# Minibinder mutations against an SNF2-related protein

The target was an SNF2-related protein from Pseudoflavonifractor phocaeensis.

Target sequence: MGKSHEAMLVINQKWLEGCSRILLVIPNADLLHQWTEMLERFYTVPYVVLTSRKEWQIHSTSDHPNAFIQDAIVITTYDFAADNEEAAKVVNWDLTVFEEANALSPVYQEDNKQAKALKRIAGDSFKLLLTGTPIE

Starting minibinder: MKELPFAVIHRISSKEAKKLIKEYGEPINQMKIEDDITVYLYNAKDKDGKKMYLVVTMKKDDDEGNETIISAFLFEQ

Folding the sequences together gives this model.
């Protein structure tokens, strides 16, 4: 289950200290409810769920075509972010958070185009890796 | 090429966490997540003086206010 509460307290602290471009990447949509329930129950920081084309359409308009640009924590999945790398990587993220970040390890996924896309999206942002296994 | 700044999560022992709590004093934030579980956030430093967050999850024992550290982590600021 990871260290979601510990991580969220750190994420919230970064938000309070002025980080306004925060991307939270979870392994799949099945884990979304755990994060959104925690945010709703314990925090006031705004968040946007961006894990599907339907949610993209909700959060983009002709005047705001890139749904990753939000004054909120953007919660996405590895798949959705990687599939939409061009839009995600143009954001100058202050903080990128990766749950179960062992999926980014070359040792475990040697030909992982998804991991490479996520590394490009994260760029030179501050990176928080949530895993019990070191990332190489 | 820029070096990638990583916030490496360092799990630390209860003994090490207790030493750091003594040194850094009051938490800068906390969150009670269950009736008997509170997560505390401290400003801390590593051995080289680099700014860190110390995050400690404590469980209240059924005794009168005793708390046991169930996990502790250092995060880079």
């Amino acid at each position: 289950m990871g260290k979601s509460h510990e991580a969220m307290l750190v994420i919230n602290q970064k938000w309070l200290e002025g980080c306004s471009r925060i991307l939270l990447v979870i392994p799949n949509a099945d884990l979304l409810h755990q994060w959104t329930e925690m945010l709703e129950r314990f925090y006031t920081v705004p968040y946007v769920v961006l894990t599907s084309r339907k949610e993209w359409q909700i959060h983009s308009t002709s005047d705001h075509p890139n749904a990753f640009i939000q004054d909120a924590i953007v919660i996405t999945t590895y798949d959705f972010a990687a599939d939409n790398e061009e839009a995600a990587k143009v954001v100058n993220w202050d903080l990128t958070v990766f749950e179960e970040a062992n999926a980014l390890s070359p040792v475990y996924q040697e030909d992982n185009k998804q991991a490479k896309a996520l590394k490009r999206i994260a760029g030179d942002s501050f990176k928080l890796l949530l895993t019990g296994t070191p990332i190489e | 090429m820029k070096e990638l700044p990583f916030a490496v999560i360092h799990r630390i022992s209860s003994k090490e966490a207790k030493k750091l709590i003594k040194e850094y004093g009051e938490p800068i934030n906390q969150m009670k997540i269950e009736d008997d579980i509170t997560v505390y956030l401290y400003n801390a430093k590593d051995k080289d003086g680099k700014k860190m967050y110390l995050v400690v999850t404590m469980k209240k024992d059924d005794d009168e206010g005793n708390e046991t550290i169930i996990s502790a982590f250092l995060f880079e600021q």

All structures and binding outcomes here were computed, and none was measured.

## Variant 1: R11P

With R11P, the binder's predicted hold on the target was essentially unchanged. R11, in the binder's first strand, had sat near the like charge of target K3, whereas proline only grazed target P134. Any relief from repulsion may have been offset by proline's poor fit in a strand. The starting design remained the parent sequence.

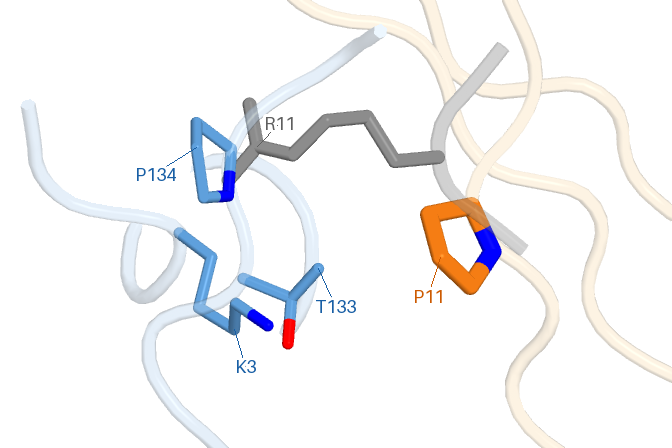
R11P near target K3, T133 and P134, with the old side chain in gray, the new one in orange and target residues in blue. Each close-up shows one of several predicted models, with close polar atoms joined by dashes; the text counts only contacts that most of the models share.

## Variant 2: E76S

The E76S mutation did not appreciably alter predicted affinity. In the fifth strand, glutamate had rested against target F126, which the shorter serine hardly reached. Binder I9 also lost contact with target L130, and binder Y53 with target K14. These contacts appeared dispensable here, and the mutation was not kept.

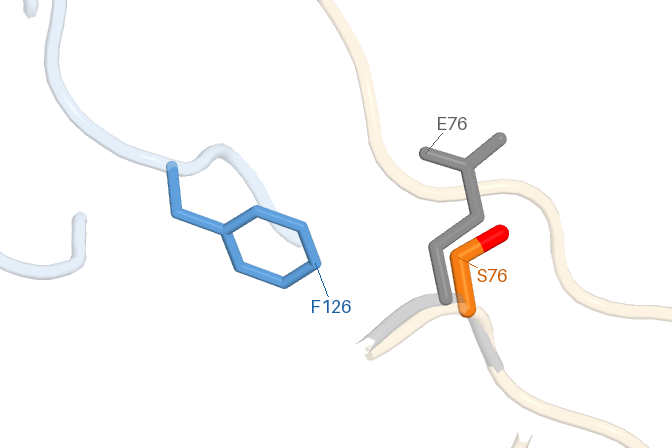
E76S beside target F126.

## Variant 3: K32P and S71R

Together, K32P and S71R were favorable for predicted binding. Position 32, in the second strand, only brushed target F42 as either residue. In the fifth strand, S71 had hydrogen-bonded to target E6. Arginine lay against E6, formed a salt bridge with it, and reached target G2, hydrogen-bonding to its backbone.

A long, positive side chain suits an accessible glutamate, making S71R the more plausible contributor, although neither mutation was tested alone. Both entered the parent sequence.

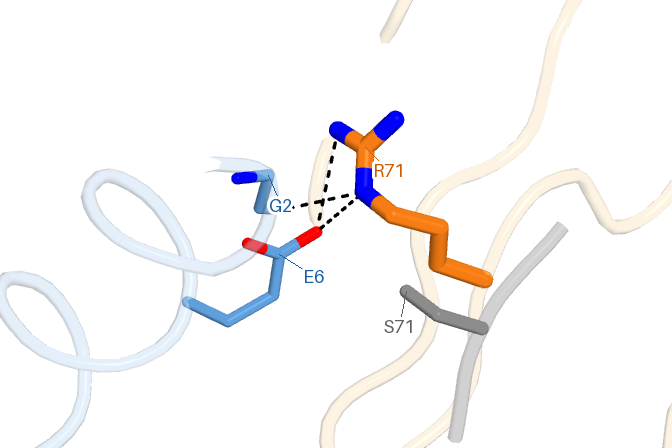
S71R with target G2 and E6.

## Variant 4: D61L

With D61L, the modelled hold on the target tightened. Neither aspartate nor leucine at this loop position made a lasting target contact. Elsewhere, binder L41 gained contact with target V10, while binder A7 lost a backbone hydrogen bond to target L129, binder I9 left target L130, and binder R71 lost its bond to target G2.

The contacts did not explain the gain, which may have come indirectly from changing an acidic loop. D61L was carried forward.

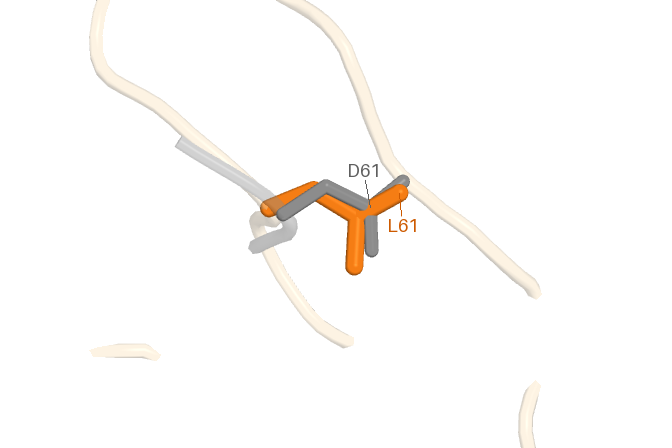
D61L, with no target residue close enough to be drawn.

## Variant 5: L4D and P5G

Combining L4D and P5G sharply decreased predicted affinity. In the binder's N-terminal loop, L4 had leaned on target K119, a contact aspartate did not maintain. Position 5 only skimmed target K127 before and after. Binder residues 7 to 9 gained contacts with target L129 and L130, but binder F6 lost target V107, and binder L41 and Y53 both lost target V10.

Removing a hydrophobic side chain and freeing the backbone may have unsettled the loop, though their effects could not be separated. Both mutations were discarded.

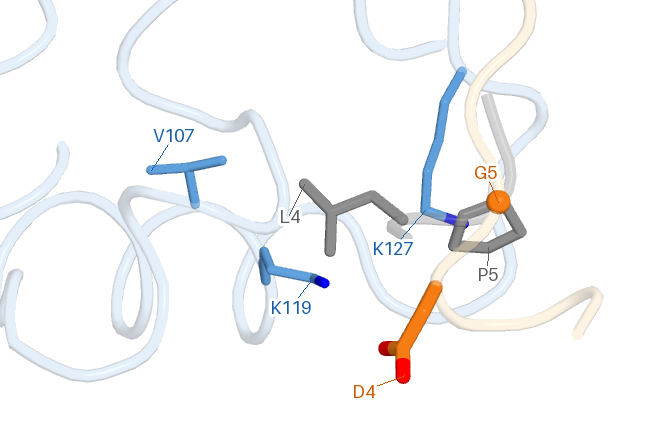
L4D and P5G near target V107, K119 and K127.

## Variant 6: R11P

On the updated parent sequence, R11P was unfavorable for predicted binding. Binder R11 now lay against target E136 in a salt bridge, and proline offered no lasting contact in its place. Binder F6 also lost target V107, despite some added contacts elsewhere.

The same mutation had been neutral when R11 merely sat near a like charge, suggesting that arginine became valuable once it had an acidic partner. R11 stayed.

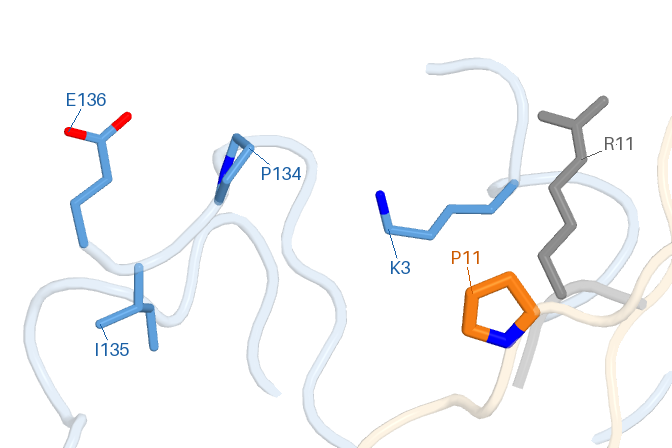
R11P near target K3, P134, I135 and E136.

## Variant 7: Q30Y and V55I

With Q30Y and V55I, the predicted hold loosened greatly. Position 30, in the second strand, made only glancing contact with target L9 as either residue. In the fourth strand, V55 had rested on target E6, and isoleucine reached target V10 as well. However, binder R71 no longer lay against E6, and binder F75 and F6 lost target A7 and V107, respectively.

Crowding against the target helix was a possible cause, but this pair alone could not assign responsibility. Neither mutation was kept.

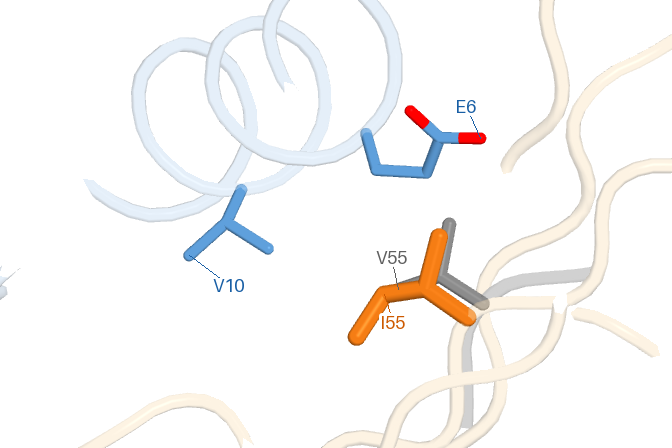
V55I against target E6 and V10.

## Variant 8: L4D and Q30Y

Pairing L4D with Q30Y decreased computed affinity. Aspartate again gave up the leucine's contact with target K119, and binder F6 lost target F98. Tyrosine remained at the fringe of target L9.

Aspartate had now failed twice to pair with K119 despite their opposite charges, suggesting that leucine had been using the lysine's hydrocarbon stem. The parent sequence was retained.

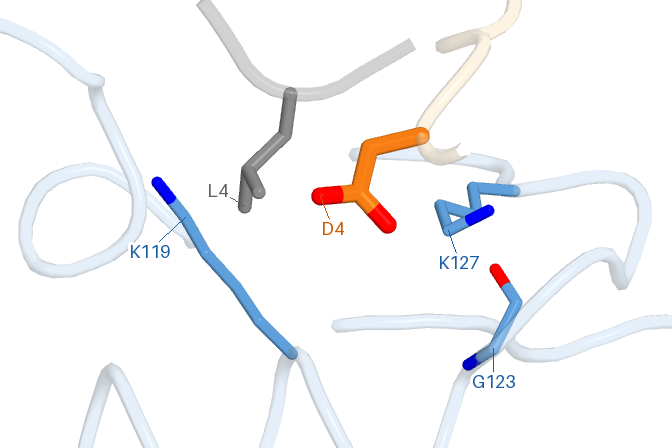
L4D near target K119, G123 and K127, with the old binder laid onto the new pose.

## Variant 9: I28R

I28R was strongly unfavorable for predicted binding. I28, in the second strand, had sat against target Q13. The mutant could not be placed reliably on the target, so its contacts were unknown. Replacing a compact, strand-favoring hydrophobe with a flexible charge may have disturbed the interface or the binder itself. I28 was kept.

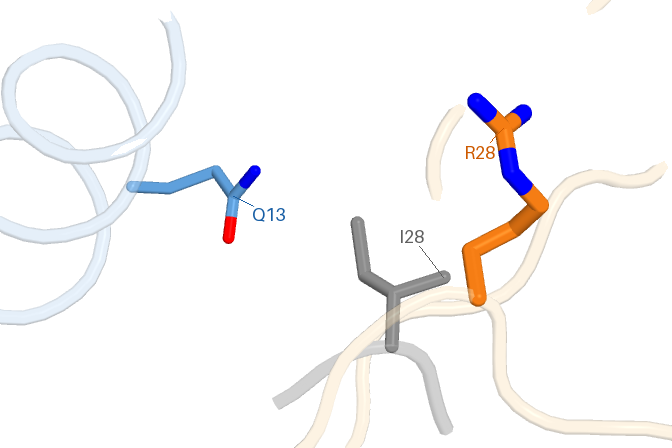
I28R and target Q13.

## Variant 10: V55I

With V55I alone, the modelled hold again loosened greatly. Isoleucine touched target E6 and V10, where valine had contacted only E6, but binder L41 lost V10 and binder R71 no longer rested against E6.

This mutation was therefore sufficient for a loss like that in variant 7. One extra methyl group apparently could not fit without disturbing neighboring contacts, and valine was retained.

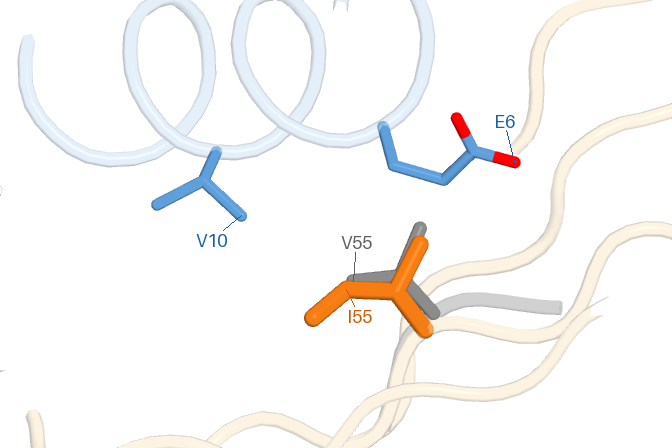
V55I beside target E6 and V10.

## Variant 11: I9L

The I9L mutation decreased predicted affinity. In the first strand, isoleucine had lightly touched target L128, L129, L130 and I135, whereas leucine settled against target K3 and A7. Binder L41, R71 and F75 lost their packing with target V10, E6 and A7, respectively, although R71 regained target G2.

Moving the side-chain branch outward may have disrupted the fit along the target helix. The mutation was dropped.

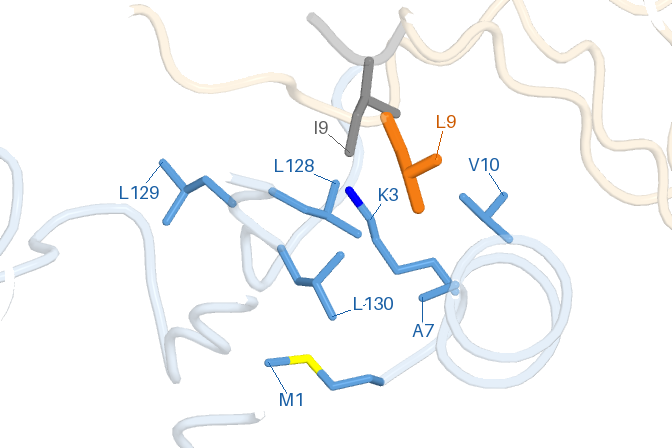
I9L among target M1, K3, A7, V10 and L128 to L130.

## Variant 12: Q30Y

On its own, Q30Y was about neutral for predicted binding. Tyrosine, like glutamine, scarcely met target L9, so the ring added no useful surface. This pointed to L4D as the likelier cause of the loss in variant 8 and agreed with V55I driving that in variant 7. The parent sequence kept Q30.

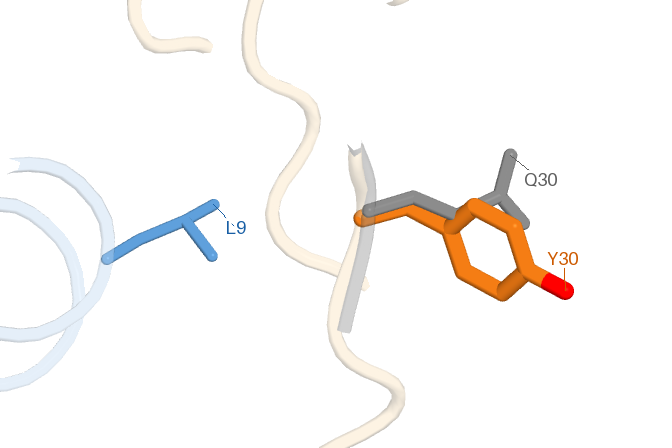
Q30Y near target L9.

## Variant 13: V55I and L74V

With V55I and L74V, the computed hold loosened severely. Position 74, in the fifth strand, had no persistent target contact as either residue. This time I55 lost the valine's contact with target E6, while its binder neighbors L54 and V56 met target V10 and E6, respectively. Binder L41 and Y53 both lost V10.

The fourth strand seemed to have rearranged, again consistent with isoleucine fitting poorly. L74V provided no rescue, and both mutations were discarded.

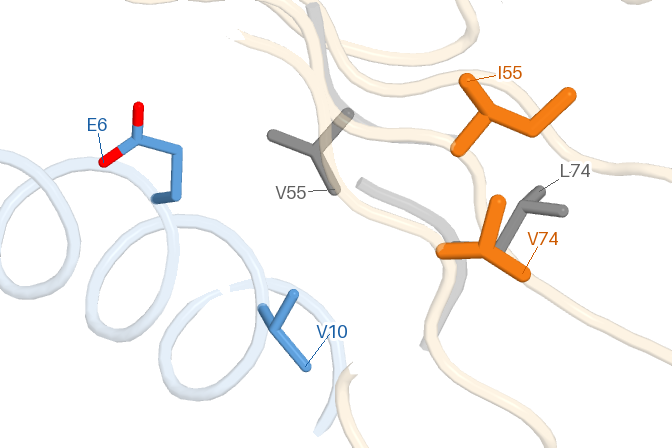
V55I and L74V, with target E6 and V10.

## Variant 14: R71W

The R71W mutation greatly decreased predicted affinity. Tryptophan still lay against target E6 and hydrogen-bonded to it, but the salt bridge was gone. The binder also shifted on the target, and its L41 lost target V10.

Both serine and tryptophan had offered E6 a hydrogen bond, so arginine's charge and flexible reach were probably what distinguished it. The rigid ring may also have forced the shift. R71 stayed.

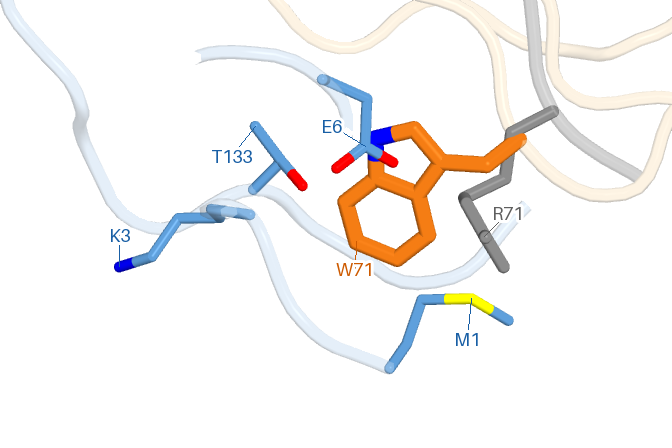
R71W near target M1, K3, E6 and T133.

## Variant 15: R11P and F75L

Together, R11P and F75L were strongly unfavorable for modelled binding. Proline again removed the salt bridge to target E136. In the fifth strand, F75 had covered target A7 and V10; leucine kept V10 but exchanged A7 for target L128. Binder I33 lost target F42, and binder L41 lost V10.

The loss was larger than with R11P alone on this parent sequence, suggesting that the aromatic ring mattered too, although F75L was not tested separately. Neither mutation was adopted.

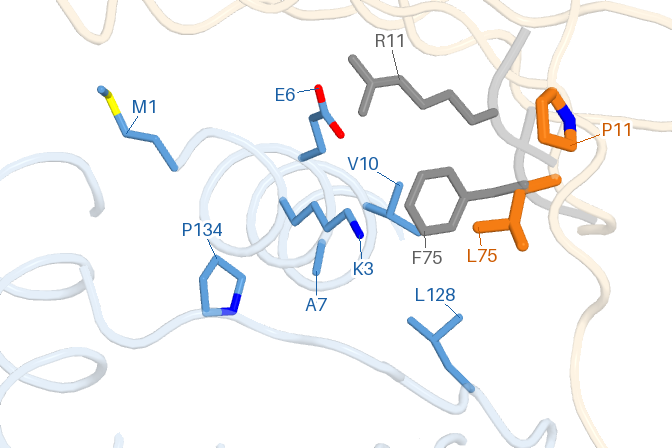
F75L and R11P with target M1, K3, E6, A7, V10, L128 and P134.

## Variant 16: I9L and H10Q

With I9L and H10Q, the predicted hold loosened. Position 10, in the first strand, stayed clear of lasting target contact as either residue. Leucine at position 9 now rested on target L130, replacing the isoleucine's light contacts.

Although leucine had found a different partner than in variant 11, binder L41, R71 and F75 lost the same helix contacts. That repetition suggested an indirect cost of I9L, which H10Q did not repair. Both were left out.

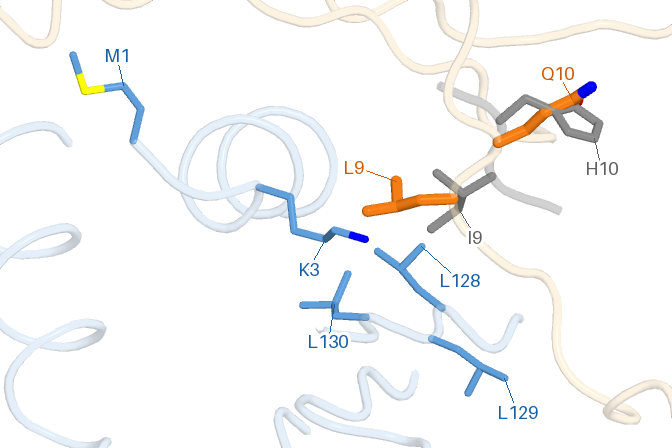
I9L and H10Q near target M1, K3 and L128 to L130.

## Variant 17: L4I

The L4I mutation left predicted affinity about the same. Isoleucine traded the leucine's contact with target K119 for one with target K127. Set against the aspartate variants, this suggested that the loop benefited from a hydrophobic side chain but could use either lysine. The parent sequence kept L4.

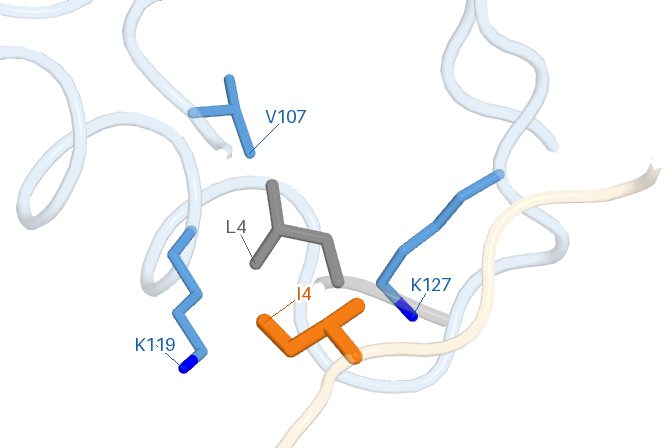
L4I near target V107, K119 and K127.

## The resulting design

The best design overall was variant 4, carrying K32P, D61L and S71R. Its predicted binding was far better than that of the starting design, and its interface was modelled with confidence.

Final sequence: MKELPFAVIHRISSKEAKKLIKEYGEPINQMPIEDDITVYLYNAKDKDGKKMYLVVTMKKLDDEGNETIIRAFLFEQ

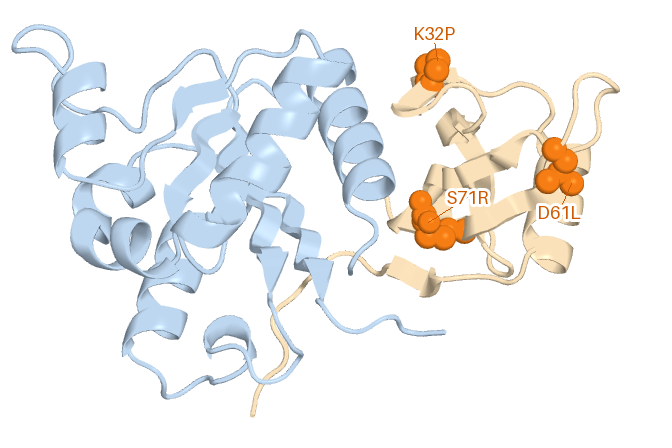
The whole final complex, with the target in pale blue, the binder in pale orange and the side chains that differ from the start as orange spheres.

## What this target wanted from a binder

The predictions favored a closely fitted, largely hydrophobic sheet against the target helix bearing E6, L9, V10 and Q13. Binder V39, L41, Y53, V55, F73 and F75 formed that face, with I28 beside target Q13, while binder M31 and I33 covered target F42. Valine was preferred at position 55 and isoleucine at positions 9 and 28, with more tentative support for phenylalanine at 75.

Around this face, the models favored binder arginines paired with target acids: R71 with E6 and R11 with E136. Binder T57 and Y53 added hydrogen bonds to target E6 and E17, respectively. The binder's N-terminal loop supplied another anchor, with a hydrophobe at position 4, F6 among target F98, V107, K127 and L129, and A7 bonded backbone to backbone with K127. Many of these positions were never mutated, so their importance rested on modelled contacts alone. D61L was favored without making a direct contact.

The predictions argued against extra bulk at binder position 55, leucine at 9, arginine at 28, tryptophan at 71 and, probably, aspartate at 4. They also disfavored removing R11 once it had a salt-bridge partner. Mutations at positions 30 and 76 made little difference. Even conservative substitutions near the target helix could be costly, and a new contact was a poor guide to predicted binding when neighboring residues lost theirs.